The target was a metallo-beta-lactamase domain-containing protein from Pseudomonadota.

Target sequence: MRVAKDWYGVETLGEGVSRIHEIHVADWLRCNIWHVQGRDRDLIIDTGMGLRPLVEEVARLGDRPITAIMTHSHFDHSAGLHQFHDRCGHHTEAEIIAHPDAANTVADTGYVRAETFTALPWEGFSHDQFEVKPAPLTRLLDEGDVVDLGDRAFKVFHLPGHSPGSIALYEAATGLLFSGDVVYDGALIDDLYHSEAEVLKESHARLRELPVTRVHAGHFESFGQDRMIEIIDEYLAGGRRVGDPDAWIAGEMNKESKNG

Starting minibinder: MPLTAEELFAAIDELAAALERKYPDSSDWRRRDAQMKLNWLRRKLRENGTLTLNQLASAIDMAENRGLDDTPAYERVKRQYAAVARQ

This is the structural model for those sequences.
């Protein structure tokens, strides 16, 4: 397997929002890294797997002041957080990201495997070398806190259940919602060691009532309010669950082979 | 020789007891986080009658990171991992 020349892809979506993604991480794991431009500073929401330097390799991030937020401490969202000076997240997951290991970041659940990567981030990399580096939070967030970019403000929603400290960021002026893994257009995960499915249902009930124009989720394509409600209702009806990770990954890899 | 479900439950219980001895303060985040992992493993074992390679690896990683790798239960979990990996 060759070393990748380019690691990050960038898609500009309007309203000062771009999606950054790790092009050599399999689409069944790849998280969305959201870049939001503001007057006084930019916002990065989630950070990917931390395998290549984001600011150096994504030119639009240049010398701008950046606030980086993890929506939760799972490895595919938090592993690049150490690369940023200003690091935010929910207080209930602060100890995890200050003292990360494979177990508490759920990197030990089988999603990090040889098939996860289609190119190497550097010569001699093996998936066994993947680790989340310590990234103590510089600001602890809670429900109702505001992340202010000067001309834009994002309200923090604490929406636990996928993880104890899962948050979403909501800009009321535009109706934009950055949902992390609370909701995305794919199979949802509610059975990790610190997940609570009943709590996730309560979080979904709150989210279902929120007026949104666009959901920029932790995985997969963005969607509108009607699709958000449809995803939530399908989950509440017993669908859209990952279940056994190994079986689900095998199914996803089979779909990629047939489509590819 | 693979462990039975009963033997795996016993190993989890032994790790939980060792965790409480090592971290006697119930408010210690290391204890709370590791206890959530052990509870999850117990739930998976109850649901499925066994533990997968990834679940066994998770038990091994937690035990090592929390200093519980000096217990007989840790050694049994490691042997189970090796046995399942050969199948």
């Amino acid at each position: 397997m060759r070393v990748a020349k380019d690691w990050y892809g960038v898609e500009t979506l309007g309203e000062g929002v771009s999606r950054i993604h790790e092009i050599h991480v399999a689409d069944w794991l790849r998280c969305n890294i959201w870049h939001v431009q503001g007057r006084d500073r930019d916002l990065i929401i989630d950070t990917g797997m931390g395998l290549r330097p984001l600011v150096e390799e994504v030119a639009r991030l240049g010398d701008r002041p950046i606030t980086a937020i993890m929506t939760h401490s799972h490895f595919d969202h938090s592993a690049g957080l150490h690369q940023f000076h200003d690091r935010c997240g929910h207080h209930t997951e602060a100890e995890i990201i200050a003292h990360p290991d494979a177990a508490n970041t759920v990197a030990d659940t089988g999603y990090v495997r040889a098939e996860t990567f289609t190119a190497l981030p550097w010569e001699g990399f093996s998936h066994d070398q993947f680790e989340v580096k310590p990234a103590p939070l510089t600001r602890l967030l809670d429900e109702g806190d505001v992340v202010d970019l000067g001309d834009r403000a994002f309200k923090v929603f604490h929406l636990p259940g996928h993880s104890p400290g899962s948050i979403a960021l909501y800009e009321a002026a535009t109706g934009l919602l950055f949902s992390g893994d609370v909701v995305y257009d794919g199979a949802l995960i509610d059975d990790l060691y610190h997940s609570e499915a009943e709590v996730l249902k309560e979080s979904h009930a709150r989210l279902r009532e929120l007026p949104v124009t666009r959901v920029h989720a932790g995985h997969f394509e963005s969607f509108g309010q009607d699709r958000m409600i449809e995803i939530i209702d399908e989950y509440l009806a017993g669908g859209r669950r990952v279940g056994d990770p190994d079986a689900w990954i095998a199914g996803e890899m089979n779909k990629e082979s047939k489509n590819g | 020789m693979p462990l039975t479900a009963e033997e795996l439950f016993a190993a989890i219980d032994e790790l939980a007891a060792a965790l409480e001895r090592k971290y006697p303060d119930s408010s210690d985040w290391r204890r709370r986080d590791a206890q959530m992992k052990l509870n999850w493993l117990r739930r998976k074992l109850r649901e499925n009658g066994t533990l997968t390679l990834n679940q066994l690896a998770s038990a091994i990683d937690m035990a090592e990171n929390r200093g519980l790798d000096d217990t007989p239960a840790y050694e049994r979990v490691k042997r189970q991992y090796a046995a399942v990996a050969r199948q």

All structures, and every verdict on whether a swap helped, hurt or preserved binding, were computed rather than measured.

The first mutant, E47D/N65D, brought a large predicted loss in complex formation. Binder E47 had lain near the like-charged target D191, while binder N65 had hydrogen-bonded to target D101. The mutant could not be placed reliably on the target. Repulsion between the new D65 and D101 was a plausible cause, but the swaps were not tested separately.

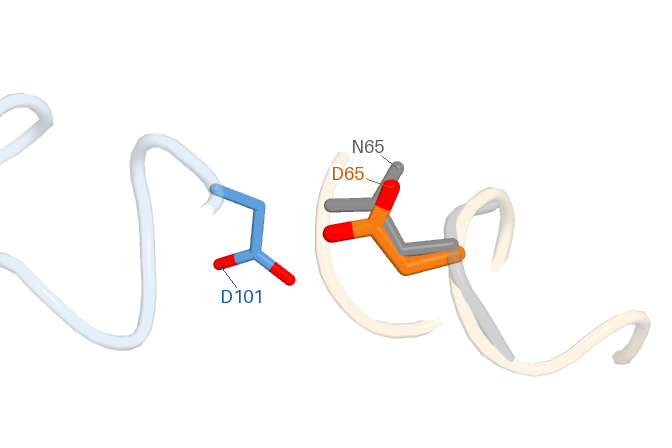
N65D laid onto the earlier design's pose near target D101, with the old side chain gray, the new one orange and the target residue blue. In every panel, a dashed line is a polar contact in that particular model; only those that persist from model to model count as bonds in the text.

The N54F/D61S mutant was predicted to engage the target more strongly than the start, and became the working design. Binder position 54 gave up a hydrogen bond to the backbone of target T109 but still rested against that residue. At binder position 61, serine removed a negative charge beside target D108. Added nonpolar surface, relief of repulsion or both could have helped.

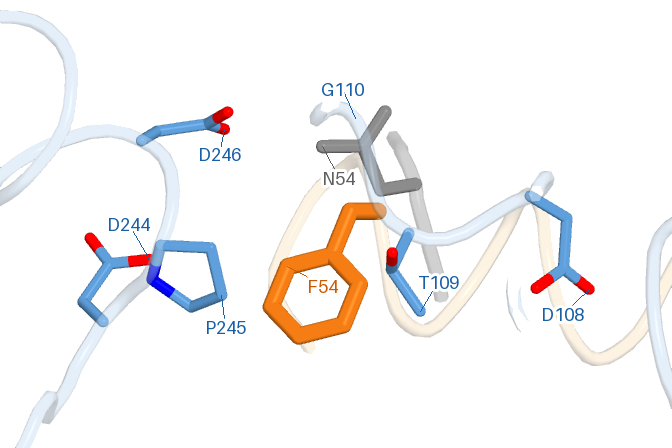
N54F beside target D108, T109, P245 and D246.

The model suggested that K37I raised affinity, and the swap was kept. The binder's lysine had formed a salt bridge with target D108 and a hydrogen bond to the backbone of target A103. Isoleucine instead nestled against A103 and kept contact with target Y193, a setting that apparently suited a branched hydrocarbon. Binder D33 also switched its hydrogen bond from Y193 to target N104, and binder S61 gained one to D108.

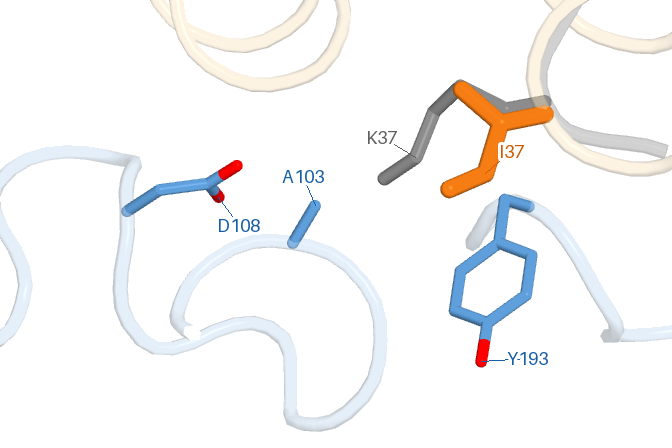
K37I among target A103, D108 and Y193.

Following W40Y, predicted binding was severely impaired. Both rings lay against target L192 and Y193, so the smaller one may have covered them less well. Binder S61 also lost its hold on target D108, and a salt bridge gained between binder R43 and target D191 did not rescue the mutant.

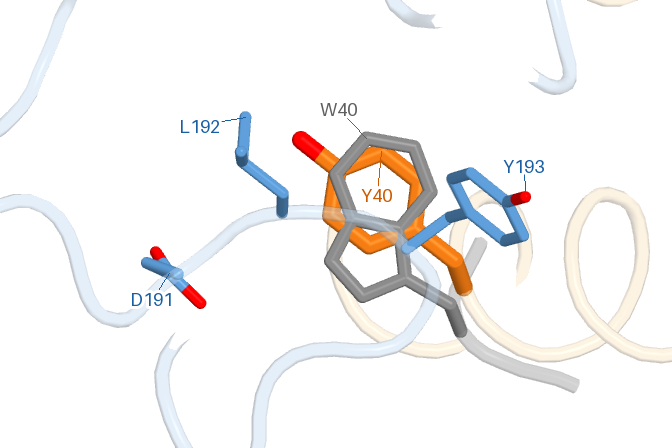
W40Y beside target D191, L192 and Y193.

For N65S, the computed consequence was a gain in binding, and the swap joined the working design. By this stage the binder's asparagine touched target D101 without hydrogen-bonding to it. Serine made that bond, suggesting that its short hydroxyl side chain met the carboxylate at a better distance.

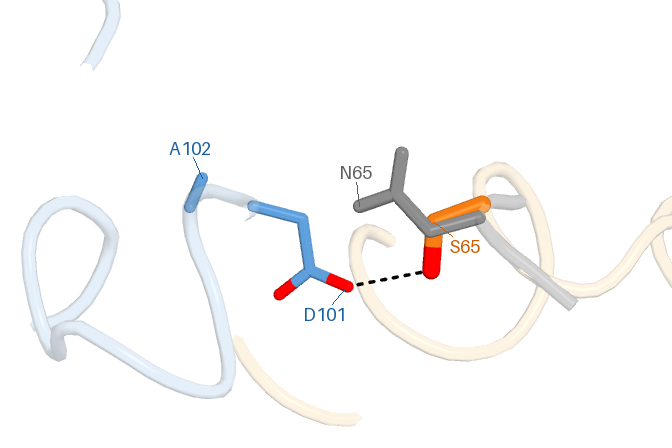
N65S near target D101 and A102.

The W29Y mutant bound more strongly than the working design in the model, and was carried forward. Tyrosine leaned on target E95 and H99 just as tryptophan had, so the local contacts did not explain the gain. Farther away, binder K44 gained packing against target D191, and binder F54 against target Y111.

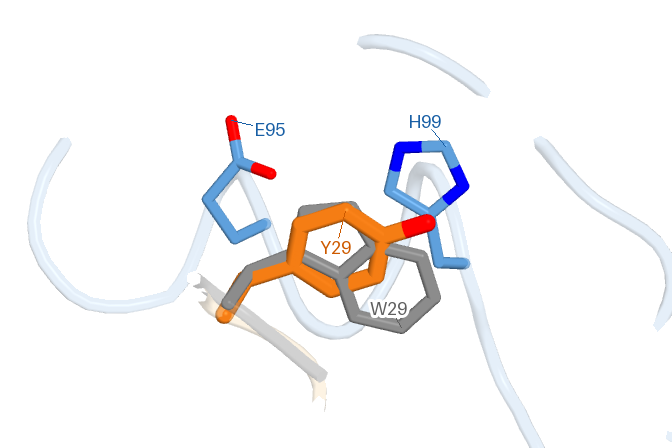
W29Y beside target E95 and H99.

According to the calculation, W40F left affinity far lower than before. Phenylalanine still reached target L192 and Y193 and added D191, but the recently gained packing of binder K44 on D191 and binder F54 on Y111 disappeared. Since tyrosine had also fared badly, the broad indole of tryptophan seemed to matter more than aromatic character alone.

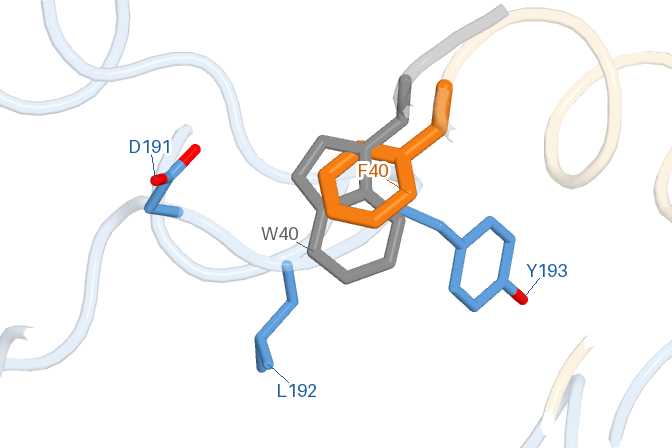
W40F beside target D191, L192 and Y193.

After W40Y/A57R, modelled binding was essentially unchanged, and neither swap was kept. Binder A57 had only grazed target D108 and T109, whereas arginine hydrogen-bonded to both backbones and formed a salt bridge with target D246. Binder Y40 this time bonded to the backbone of target D191. Because W40Y alone had been costly in an earlier design, the arginine may have offset its penalty.

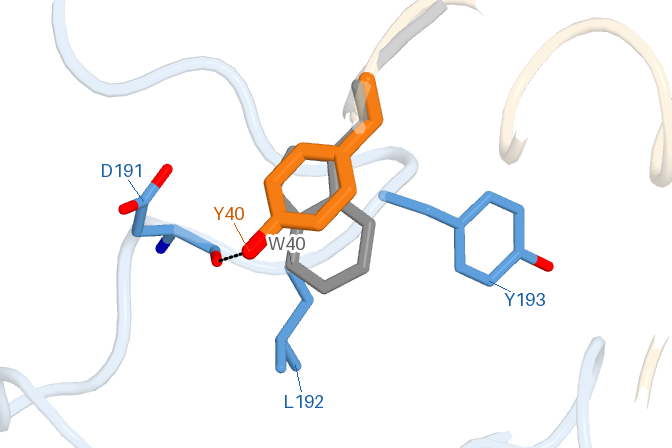
W40Y in the double mutant, with target D191, L192 and Y193.

The predicted result of D33T was a large loss in complex formation. Threonine touched target N104 and Y193 but lacked the aspartate's hydrogen bond to N104, and the bond from binder S65 to target D101 also went. These losses apparently outweighed a new salt bridge between binder R32 and target E95.

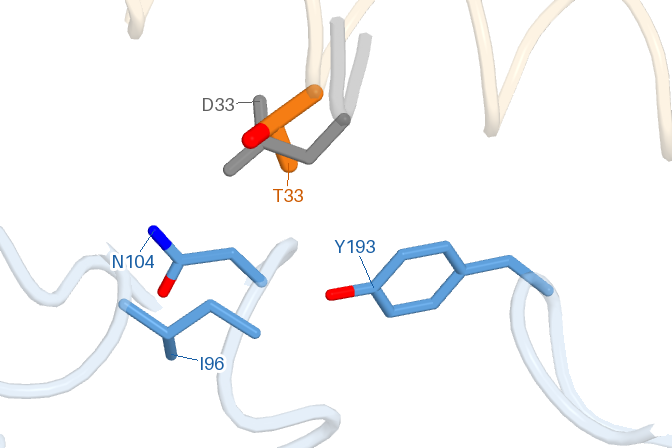
D33T among target I96, N104 and Y193.

The M62D mutant was expected to engage the target far less strongly than the working design. Either side chain merely brushed target A103, so direct contact explained little. Binder D33 lost packing against target N104, and binder S65 its bond to target D101. Aspartate, a poor helix former, may have unsettled the binder's third helix or been repelled by the acidic target surface.

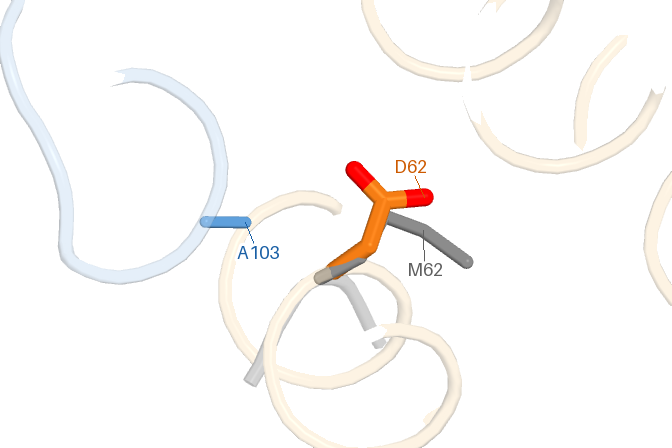
M62D near target A103.

The model indicated that F54Y left affinity about where it was, and phenylalanine stayed. Both residues lay against target T109, L192 and P245 and bonded through their own backbone to target D246. Tyrosine traded contact with target Y111 for D108, its hydroxyl bringing no evident advantage.

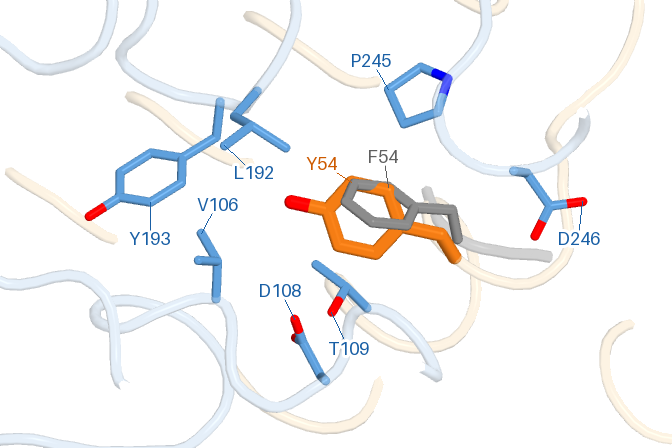
F54Y among target D108, T109, L192, P245 and D246.

With R32G/S61K, the complex showed impaired binding in the prediction. Glycine removed binder R32's faint contact with target E95 and may have loosened the second helix. Binder K61 touched target A102 and D108, but lost the serine's hydrogen bonds to D108 and the target A103 backbone without forming a salt bridge. Either swap could have been responsible.

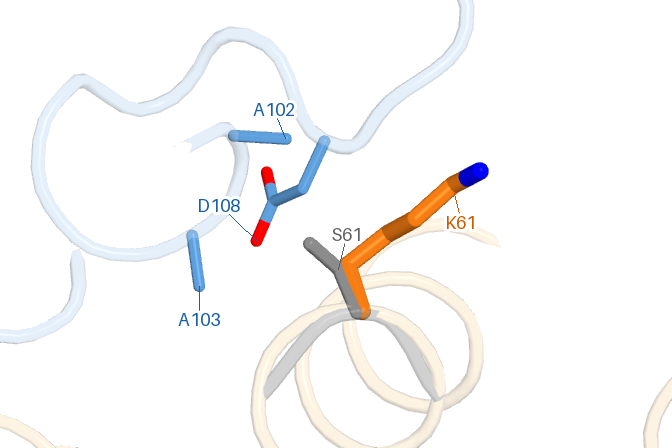
S61K beside target A102, A103 and D108.

For Y29L/R43M, the computed effect on binding was a large loss. Binder L29 kept contact with target E95 but not H99, which a flat ring may reach more easily. Binder R43 had scarcely met target Y193, and methionine found no lasting partner. Binder F54 also slipped away from target Y111 and L192. The cost could not be divided between the swaps.

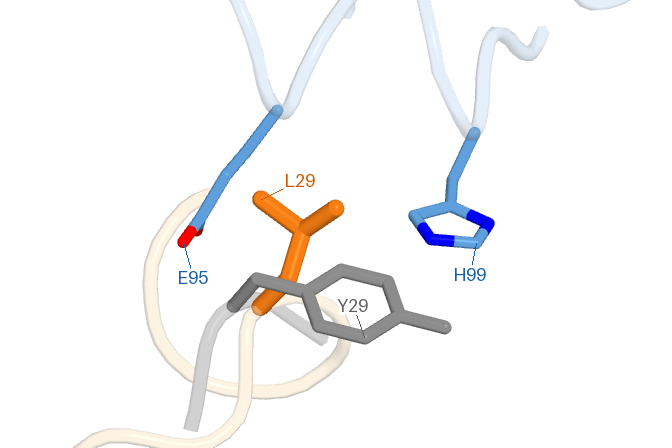
Y29L beside target E95 and H99.

The D33Y mutant was predicted to hold the target far more weakly than the working design. The bulky ring settled against target E95 and I96 and left N104, while binder S65 lost contact with target D101. As with threonine, the missing hydrogen bond to N104 offered a likely explanation.

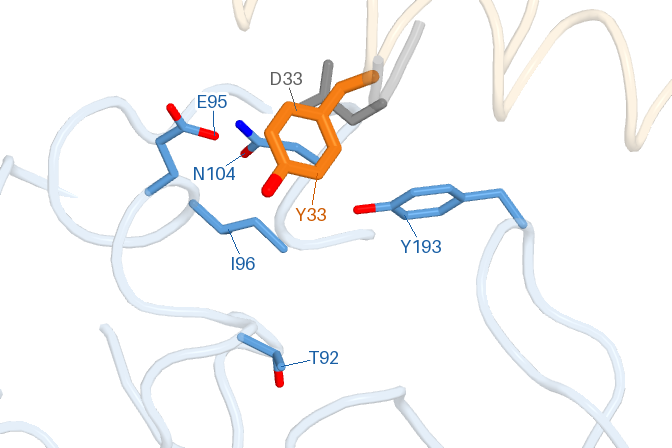
D33Y among target E95, I96, N104 and Y193.

The best design overall carried W29Y/K37I/N54F/D61S/N65S and was predicted to bind far better than the start, with a confidently modelled interface.

Final sequence: MPLTAEELFAAIDELAAALERKYPDSSDYRRRDAQMILNWLRRKLRENGTLTLFQLASAISMAESRGLDDTPAYERVKRQYAAVARQ

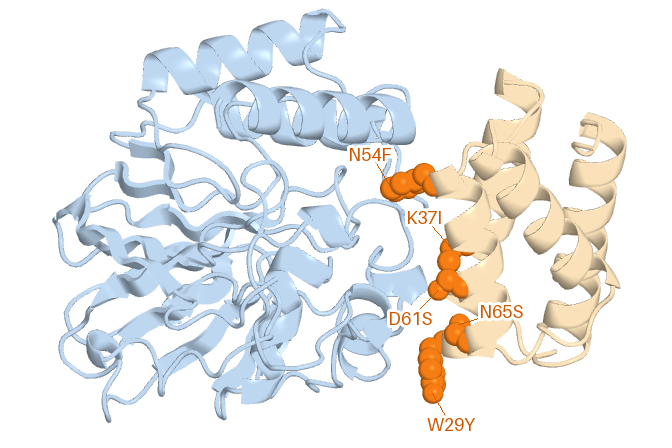
The final complex, with the target pale blue, the binder pale orange and the side chains that differ from the start as orange spheres.

The predictions favored a binder whose second and third helices combined nonpolar packing with short hydrogen-bonding side chains. Around target L192, Y193 and H194, this meant binder M36, a hydrophobic I37 and the large ring of W40. Binder position 29 did best with tyrosine against target E95 and H99, while position 54 accepted phenylalanine or tyrosine against target T109, L192 and P245. The favored polar contacts ran from binder D33 to target N104, and from serines at binder positions 61 and 65 to target D108 and D101. Binder K44 and R66 supplied salt bridges to target D191 and D101, although they, like M36, were never varied. The predictions argued against shrinking binder W40 on its own, replacing D33 or putting aspartate at 62. Less certainly, because the evidence came from paired swaps, they also disfavored losing the ring at binder position 29, a charged residue at 61 and an acid at 65.